# Reading an antibody interface with the acetyltransferase YitI

The target is YitI, a bacterial GNAT-family acetyltransferase: MIKEITAQETLLVRNLVLRPGKLVETCSFDGDNLEQTKHFGYYEGKKIVGIVSVYKNKNSTFKSPNQYQVRGMAILEEFQEKGFGKLLMKHCKDYLISNQASLIWFNAREAAVPFYEKLGYTKNGLPFAIANVGIHFLMFKNL

The starting antibody Fv, with heavy (HC) and light (LC) chains each numbered sequentially: VH: QVQLVQSGAEVKKPGASVKVSCKAFGYTFTDYYIHWVRQAPGQGLEWVGWINADNGETNYAQKFQGRVTMTRDTSISTAYMELSRLRSDDTAVYYCARNGDPNIGFAIWGQGTMVTVSS VL: DIQMTQSPSSVSASVGDRVTIACRASESILGFVNWYQQRPGKAPQLLIYAADFLESGVPSRFSGSGSGTDFTLTINSLQPEDFATYYCQQNYKSPKTFGGGTKLEIK

Folding the sequences together gives this model.
Amino acid sequence: MIKEITAQETLLVRNLVLRPGKLVETCSFDGDNLEQTKHFGYYEGKKIVGIVSVYKNKNSTFKSPNQYQVRGMAILEEFQEKGFGKLLMKHCKDYLISNQASLIWFNAREAAVPFYEKLGYTKNGLPFAIANVGIHFLMFKNL
Amino acid sequence: QVQLVQSGAEVKKPGASVKVSCKAFGYTFTDYYIHWVRQAPGQGLEWVGWINADNGETNYAQKFQGRVTMTRDTSISTAYMELSRLRSDDTAVYYCARNGDPNIGFAIWGQGTMVTVSS
Amino acid sequence: DIQMTQSPSSVSASVGDRVTIACRASESILGFVNWYQQRPGKAPQLLIYAADFLESGVPSRFSGSGSGTDFTLTINSLQPEDFATYYCQQNYKSPKTFGGGTKLEIK
Repeated sequence: MIKEITAQETLLVRNLVLRPGKLVETCSFDGDNLEQTKHFGYYEGKKIVGIVSVYKNKNSTFKSPNQYQVRGMAILEEFQEKGFGKLLMKHCKDYLISNQASLIWFNAREAAVPFYEKLGYTKNGLPFAIANVGIHFLMFKNL
Repeated sequence: QVQLVQSGAEVKKPGASVKVSCKAFGYTFTDYYIHWVRQAPGQGLEWVGWINADNGETNYAQKFQGRVTMTRDTSISTAYMELSRLRSDDTAVYYCARNGDPNIGFAIWGQGTMVTVSS
Repeated sequence: DIQMTQSPSSVSASVGDRVTIACRASESILGFVNWYQQRPGKAPQLLIYAADFLESGVPSRFSGSGSGTDFTLTINSLQPEDFATYYCQQNYKSPKTFGGGTKLEIK
């Protein structure tokens, strides 16, 4: 079951999956508390096992108005490969369409590119490195 | 394998300083924080502070602020904790610890360093 | 600072018993509590992290639960090696404070 959650409620999954070994208090992202930012959690019972966030952020690569960035897609290891990531991304897309967004974009880790391509997202340009995180591709979808 | 090895026991007089070392093995030292925890004889665990091994940023428990200094030398993968103006109630075993991978608990502990402060 | 209040301070139990140890935070720490076992003369060992995740190599008779401010460690079917001192710790904010400990003694 997917619900809107607070920025605070993303921190456990962000820390365990995206920021292993880092302090919990460093797992906040810029813009987490902005009014137009939304966070979604996938619940198994009372426990959040997957997360994703959407931010109203423009990428200069695209000319579309009303762009949104997806960040912080993460699923706890024991719950991976159960289709929860697909459901979270669909929820983000449906939410953003209902909010008049014209484009979704995000930076995908190289290993995750096939997953996002199956969901209809497209690579833009060449890969690039993010320090201490690895090789990424800019990906997007016109809505 | 991943381990933390600490310097040997120290005996000090009140008013002196002590510097305990914690050498890291088996992992990329700059990827993790090092925490310091002490335990007085027969007492519980007390968190002293942390150091970010990458950039040297520190955070100390209020009761140690002004007396503790944590440093590191990335060239030898070693963290240090220095405690000054020692008092008899600073007598304790001092541990360094690191979080596990990927978990956020302190899964890796040094063997501890006994610091005895006696007049 | 977040205070961690641990209870009881000691408990006597027999091999085969079920024991629960409680830990209360002075403010919400969501699920950011860790549990440690410490045997005499040894460094603490991590048992549970993030309230209910079992550390690798820890027997399944150990479990954790709770959220917000109230947390428990449960040991099902005590074994001789489980007689030790147990500490909770919040890892939500610095300083990363510990509970006062619970000494588990053989009855």

Every structure and outcome here is a computed prediction rather than a measurement.

## Step 1: HC p.Tyr33Phe and LC p.Lys96Leu

HC Tyr33 in CDR-H1 rests on target Leu23, and LC Lys96 in CDR-L3 forms a salt bridge with target Glu25. Might this variant be expected to bind more poorly?

Prediction: Yes, much more poorly. No reliable pose emerges, so contacts cannot explain the loss. The starting design remains the parent, the best design so far.

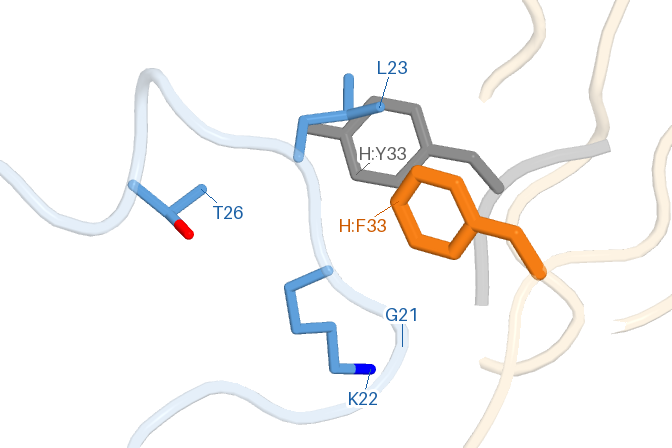
HC p.Tyr33Phe, with the old side chain gray, the new one orange, and target Gly21, Lys22, Leu23 and Thr26 blue. Only one of the repeated predictions is pictured each time, with dashes for its possible hydrogen bonds; the text counts only contacts that most of the models share.

## Step 2: HC p.Asn103Gln

HC Asn103 in CDR-H3 only grazes target Leu16. Would a longer amide bind more weakly than the parent, or more strongly?

Prediction: Far more weakly, most likely. The pose becomes uncertain, and so faint an original contact does not explain why.

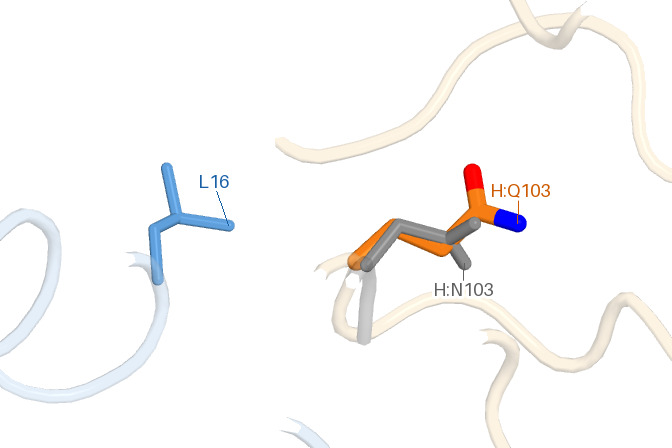
HC p.Asn103Gln with target Leu16.

## Step 3: LC p.Tyr92Thr

LC Tyr92 in CDR-L3 hydrogen-bonds to target Gln8. Can you tell whether threonine damages the interface?

Prediction: Yes, binding likely suffers. A short, β-branched side chain may fit poorly here, though there is no dependable pose to confirm it.

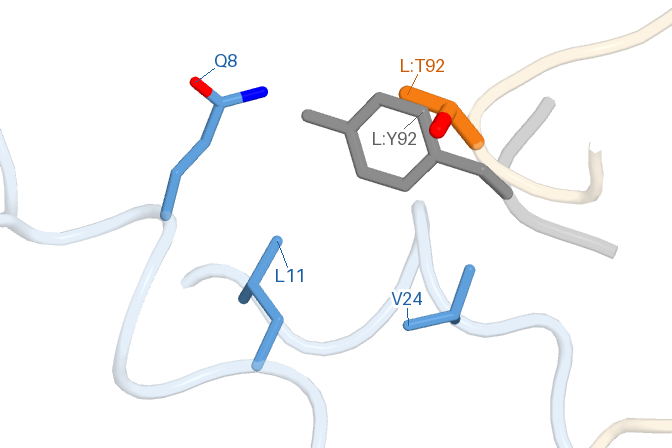
LC p.Tyr92Thr with target Gln8, Leu11 and Val24.

## Step 4: HC p.Asn52Tyr and LC p.Phe53Tyr

HC Asn52 in CDR-H2 has no lasting contact, while LC Phe53 in CDR-L2 lies against target Leu16, Lys47 and Leu76. Are these mutations likely to make the binder stickier?

Prediction: Yes, likely stickier, and this becomes the parent. HC Tyr52 hydrogen-bonds to target Lys22. LC Tyr53 stays against target Leu16 and hydrogen-bonds to Lys47 and Glu78. Elsewhere, HC Asn99 gains a hydrogen bond to the target Gly21 backbone, while HC Tyr32 and Ile104 lose packing. Tyrosine's hydroxyl, held out on a ring, plausibly suits these charged partners, but neither mutation can be credited alone.

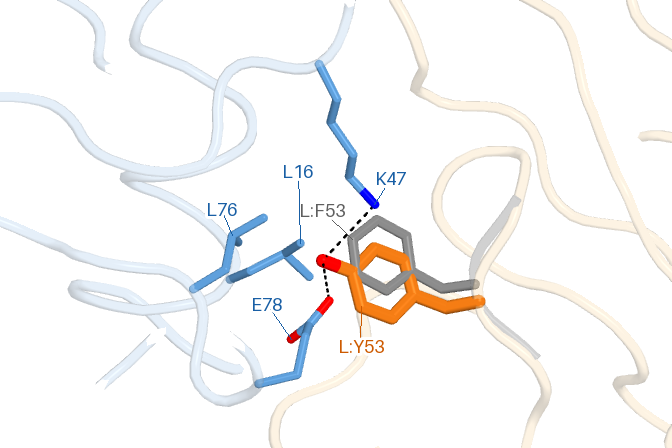
LC p.Phe53Tyr with target Leu16, Lys47, Leu76 and Glu78.

## Step 5: HC p.Tyr52Asp

HC Tyr52 hydrogen-bonds to target Lys22. How is predicted binding affected by aspartate?

Prediction: Very negatively. HC Asp52 finds no stable partner, and LC Phe32 loses target Asn15. Aspartate complements lysine's charge but is probably too short to reach it.

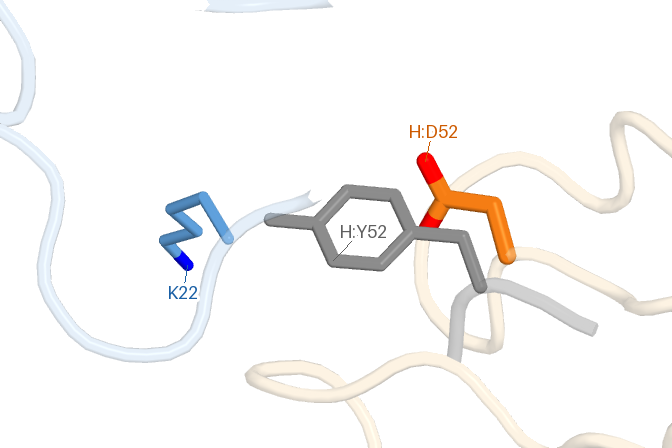
HC p.Tyr52Asp with target Lys22.

## Step 6: HC p.Pro102Lys

HC Pro102 in CDR-H3 sits against target Pro20. Might the lysine variant be expected to bind more poorly?

Prediction: No, it should bind better, and it becomes the parent. The lysine merely brushes target Leu16, Pro20 and Gly21, but HC Ile104 settles onto target Gly21 and Lys22. LC Ala50 shifts from target Leu12 to Leu16, and HC Asp31 loses its backbone hydrogen bond to target Lys22. Removing proline's backbone constraint may let the loop seat better.

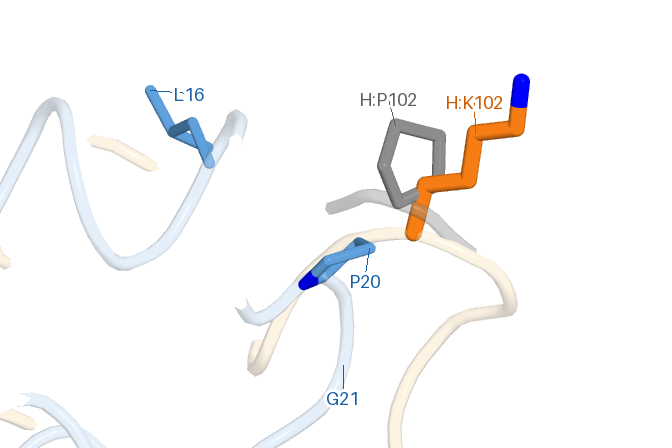
HC p.Pro102Lys with target Leu16, Pro20 and Gly21.

## Step 7: LC p.Phe32Ala and LC p.Ser94Thr

LC Phe32 in CDR-L1 covers target Leu11, Leu12, Asn15 and Val24, while LC Ser94 in CDR-L3 skims target Glu25. Would this variant bind more weakly or more strongly?

Prediction: More weakly, most likely. LC Ala32 reaches only target Leu12, and HC Asn99 and Ile104 lose their hold on target Gly21. LC Thr94 hydrogen-bonds to target Glu25, apparently without making up for the lost packing.

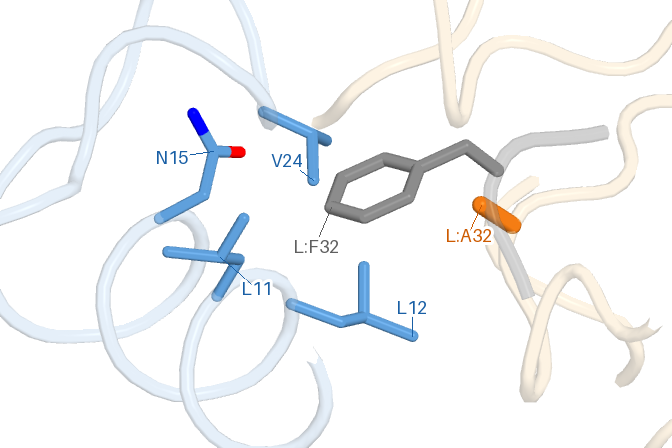
LC p.Phe32Ala with target Leu11, Leu12, Asn15 and Val24.

## Step 8: HC p.Trp50Tyr and LC p.Lys96Phe

HC Trp50 in CDR-H2 leans on target Leu23, and LC Lys96 pairs with target Glu25. Can you tell whether these mutations damage the interface?

Prediction: No, they likely benefit binding, and both enter the parent. HC Tyr50, LC Phe96 and HC Ile104 now gather around target Leu23. The salt bridge is gone, and HC Glu57 sits near the like-charged target Glu25. Burying the hydrophobic leucine may outweigh those costs, though the two mutations' shares are unknown.

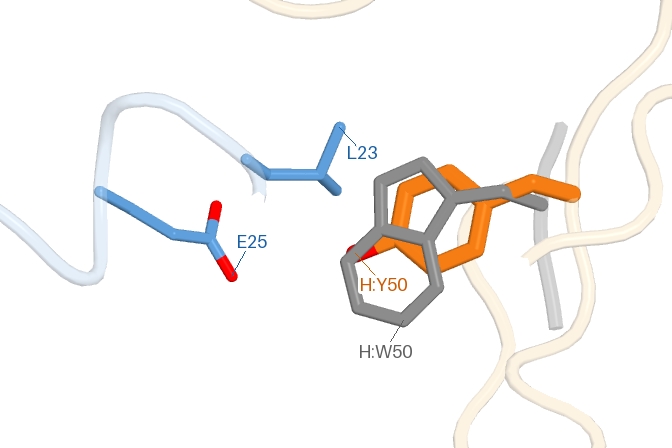
HC p.Trp50Tyr with target Leu23 and Glu25.

## Step 9: HC p.Asn103Leu and HC p.Ile104Trp

In CDR-H3, HC Asn103 grazes target Gly21, and HC Ile104 lies along target Gly21, Lys22 and Leu23. Is this pair likely to make the binder stickier?

Prediction: No, likely far less sticky. HC Leu103 meets target Leu16, and HC Lys102 gains polar contacts with target Gly21 and Glu77, but HC Trp104 makes no consistent contact. The indole may be too bulky for isoleucine's place.

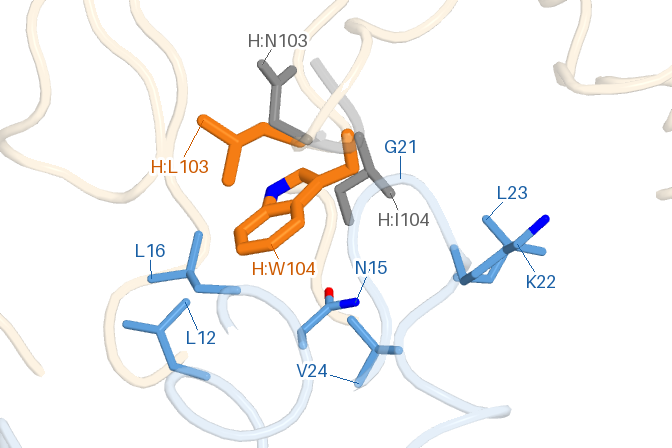
HC p.Ile104Trp and HC p.Asn103Leu with target Leu12, Asn15, Leu16 and Gly21 through Val24.

## Step 10: LC p.Phe32Glu

LC Phe32 spans target Leu11, Leu12, Asn15 and Val24. How is predicted binding affected by glutamate?

Prediction: Negatively. LC Glu32 keeps only target Leu12 and Val24, and LC Leu30 also loses target Leu11. A carboxylate is costly to strip of water, so it probably suits this largely nonpolar helical surface poorly.

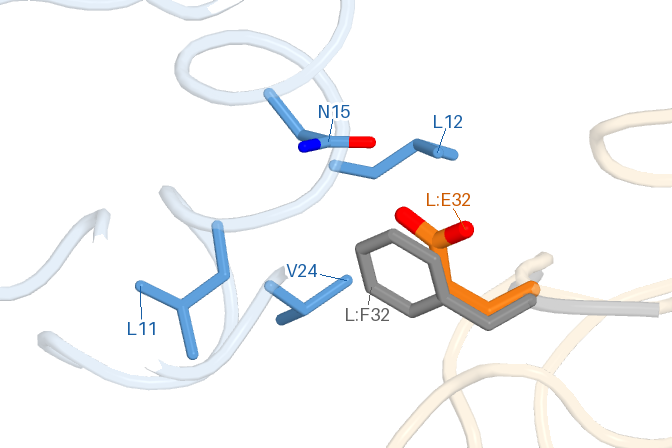
LC p.Phe32Glu with target Leu11, Leu12, Asn15 and Val24.

## Step 11: HC p.Tyr33Leu and HC p.Tyr52Asp

HC Tyr33 presses on target Lys22 and Leu23, and HC Tyr52 hydrogen-bonds to that lysine. Might this variant be expected to bind more poorly?

Prediction: Yes, poorer binding is expected. HC Leu33 keeps only target Leu23, and HC Asp52 again lacks a partner. Releasing target Lys22 is a plausible cause, consistent with step 5, but the effect of HC Leu33 alone is unknown.

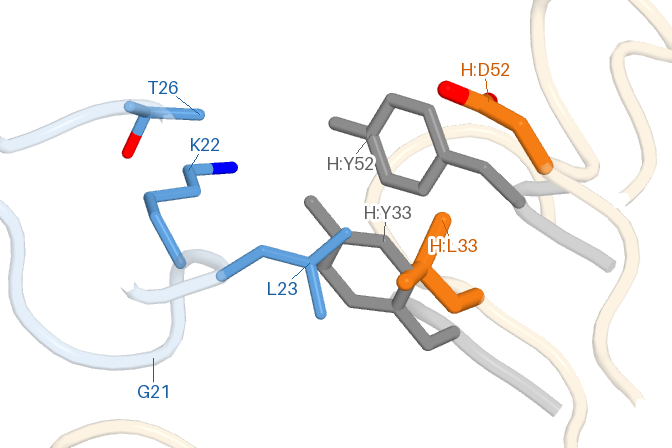
HC p.Tyr33Leu and HC p.Tyr52Asp with target Gly21, Lys22, Leu23 and Thr26.

## Step 12: LC p.Phe32Tyr and LC p.Tyr53Arg

LC Phe32 covers the patch around target Leu12, while LC Tyr53 touches target Leu16 and hydrogen-bonds to Glu78. Would this variant bind more weakly or more strongly?

Prediction: More weakly, most likely. LC Tyr32 keeps the packing and adds hydrogen bonds to target Asn15 and the Leu11 and Leu12 backbone. LC Arg53 forms a salt bridge with target Glu78 but approaches Lys47. Repulsion between those positive charges, or the cost of burying a hydroxyl, may outweigh the new bonds.

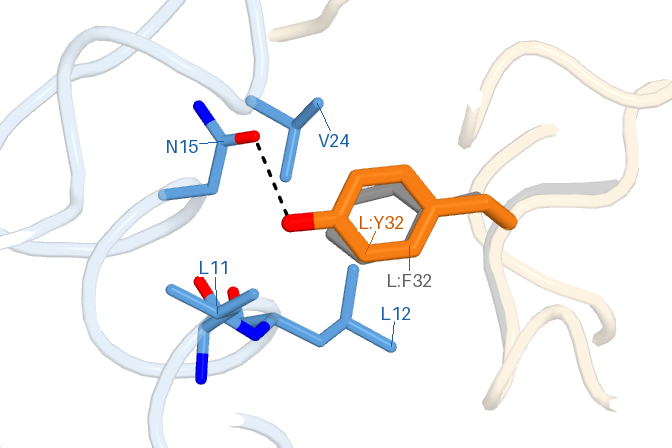
LC p.Phe32Tyr with target Leu11, Leu12, Asn15 and Val24.

## Step 13: HC p.Tyr33Arg and HC p.Gly100Glu

HC Tyr33 contacts target Lys22 and Leu23, and HC Gly100 in CDR-H3 skims target Gly21. Can you tell whether these mutations damage the interface?

Prediction: Yes, binding likely suffers greatly. HC Arg33 keeps only target Leu23, HC Glu100 still hardly reaches target Gly21, and HC Tyr52 loses its bond to target Lys22. Arginine may repel that lysine, or the loop may need glycine's flexibility.

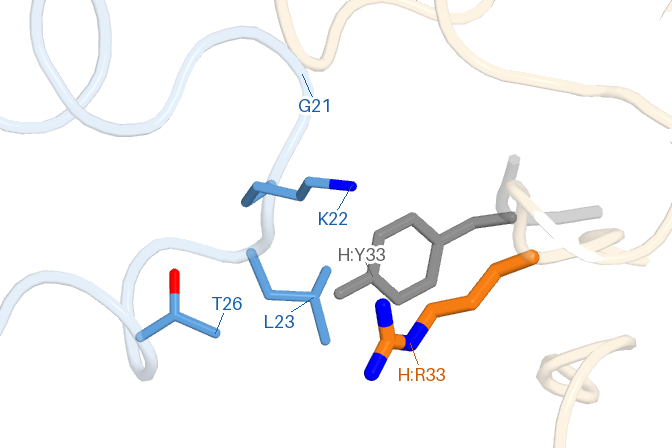
HC p.Tyr33Arg with target Gly21, Lys22, Leu23 and Thr26.

## Step 14: LC p.Phe32Gln and LC p.Tyr53Val

LC Phe32 lies across target Leu11, Leu12, Asn15 and Val24, and LC Tyr53 across target Leu16 and Glu78. Are these mutations likely to make the binder stickier?

Prediction: No, likely much less sticky. LC Gln32 retains only target Leu12 and Val24, and LC Val53 has no lasting contact. Neither seems able to replace a broad aromatic face.

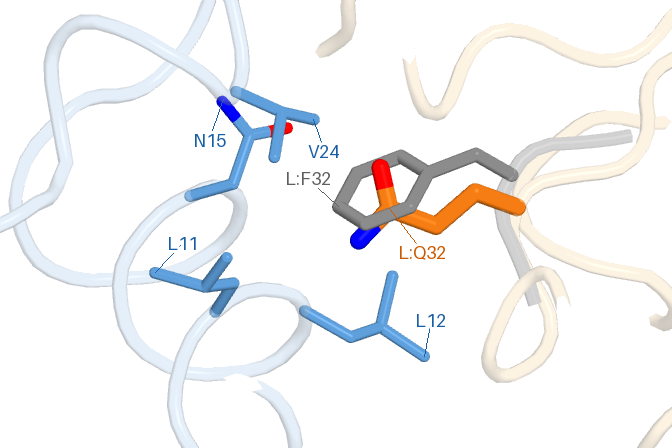
LC p.Phe32Gln with target Leu11, Leu12, Asn15 and Val24.

## Step 15: LC p.Tyr92Lys and LC p.Phe96Tyr

LC Tyr92 hydrogen-bonds to target Gln8 and rests on Val24, while LC Phe96 meets target Leu23. How is predicted binding affected by this pair?

Prediction: It isn't, really, and the parent stays. LC Lys92 still bonds to target Gln8, and LC Tyr96 still covers target Leu23, so each may do enough of its predecessor's job.

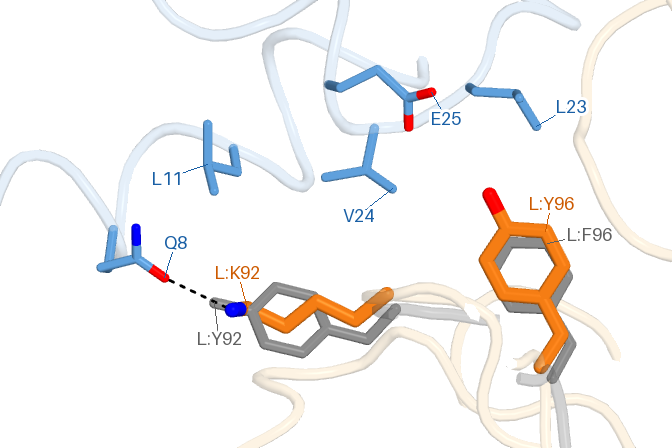
LC p.Tyr92Lys and LC p.Phe96Tyr with target Gln8, Leu11, Leu23, Val24 and Glu25.

## Step 16: LC p.Asn91Ser and LC p.Tyr92Leu

In CDR-L3, LC Asn91 brushes target Val24, and LC Tyr92 engages target Gln8 and Val24. Might this variant be expected to bind more poorly?

Prediction: No, binding should be similar, and the parent stays. Both new residues only graze target Val24. The bond to target Gln8 thus appears dispensable here, which cautions against blaming its loss in step 3.

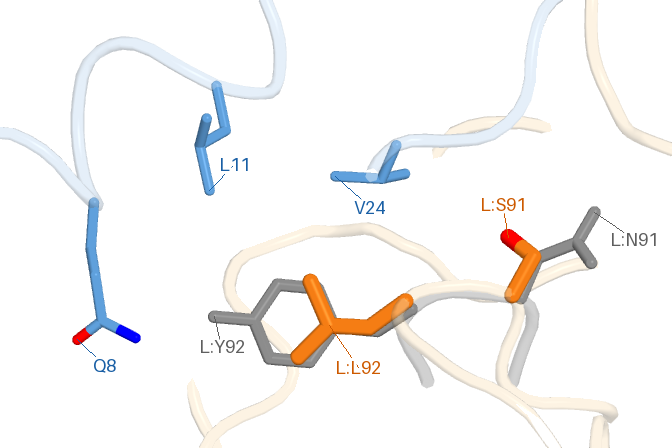
LC p.Tyr92Leu and LC p.Asn91Ser with target Gln8, Leu11 and Val24.

## Step 17: HC p.Lys102Gln and LC p.Tyr49Lys

HC Lys102 lightly touches target Pro20 and Gly21, and framework residue LC Tyr49 skims target Leu16. Would this variant bind more weakly or more strongly?

Prediction: Far more weakly, most likely. With no trustworthy pose, the contacts offer no explanation, and either mutation could be responsible.

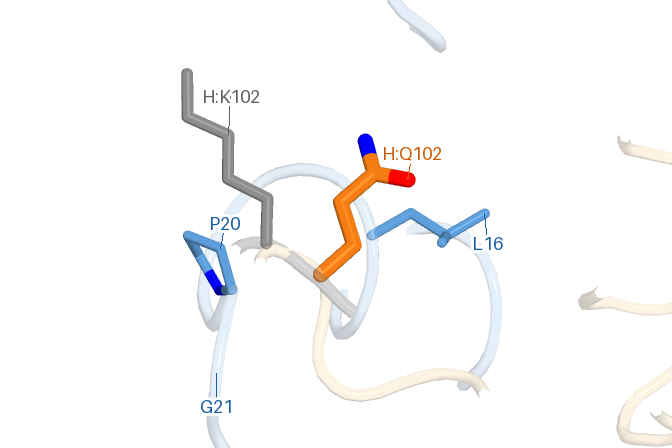
HC p.Lys102Gln with target Leu16, Pro20 and Gly21.

## What does YitI want from a binder?

The best design is the parent from step 8, predicted to bind far better than the start. It carries HC p.Trp50Tyr, p.Asn52Tyr and p.Pro102Lys, with LC p.Phe53Tyr and p.Lys96Phe.

Its sequence: VH: QVQLVQSGAEVKKPGASVKVSCKAFGYTFTDYYIHWVRQAPGQGLEWVGYIYADNGETNYAQKFQGRVTMTRDTSISTAYMELSRLRSDDTAVYYCARNGDKNIGFAIWGQGTMVTVSS VL: DIQMTQSPSSVSASVGDRVTIACRASESILGFVNWYQQRPGKAPQLLIYAADYLESGVPSRFSGSGSGTDFTLTINSLQPEDFATYYCQQNYKSPFTFGGGTKLEIK

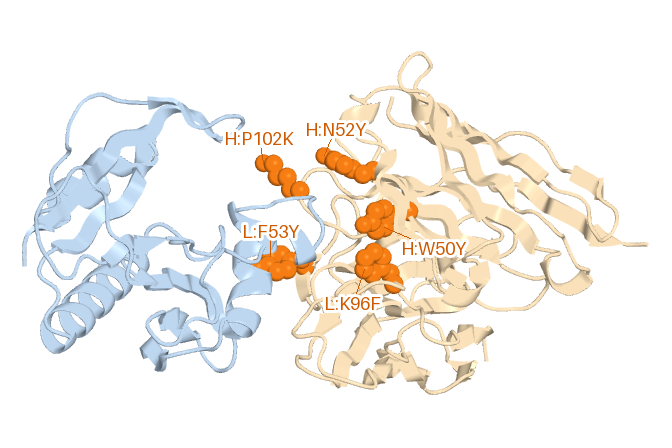
The final complex, with the target pale blue, the binder pale orange and side chains that differ from the start as orange spheres.

The predictions favor enclosing the target's Gly21–Leu23 loop. Aromatic rings at HC 33, HC 50 and LC 96 join HC Ile104 around target Leu23, while HC Tyr52 reaches target Lys22 and HC Asn99 bonds to the loop's backbone. Lysine is favored over proline at HC 102, perhaps through loop shape.

On the target's helical surface, they favor phenylalanine at LC 32 over Leu11, Leu12, Asn15 and Val24, and tyrosine at LC 53 between target Leu16 and Glu78. LC 92 accepts lysine or leucine in the pairs tried, though threonine fares worse.

They argue against small or polar replacements for LC Phe32, aspartate at HC 52 and glutamine at HC 103. On paired evidence only, they also discourage arginine at HC 33 or LC 53 and tryptophan at HC 104. Overall, they favor well-fitted nonpolar packing edged by tyrosine hydrogen bonds over added salt bridges.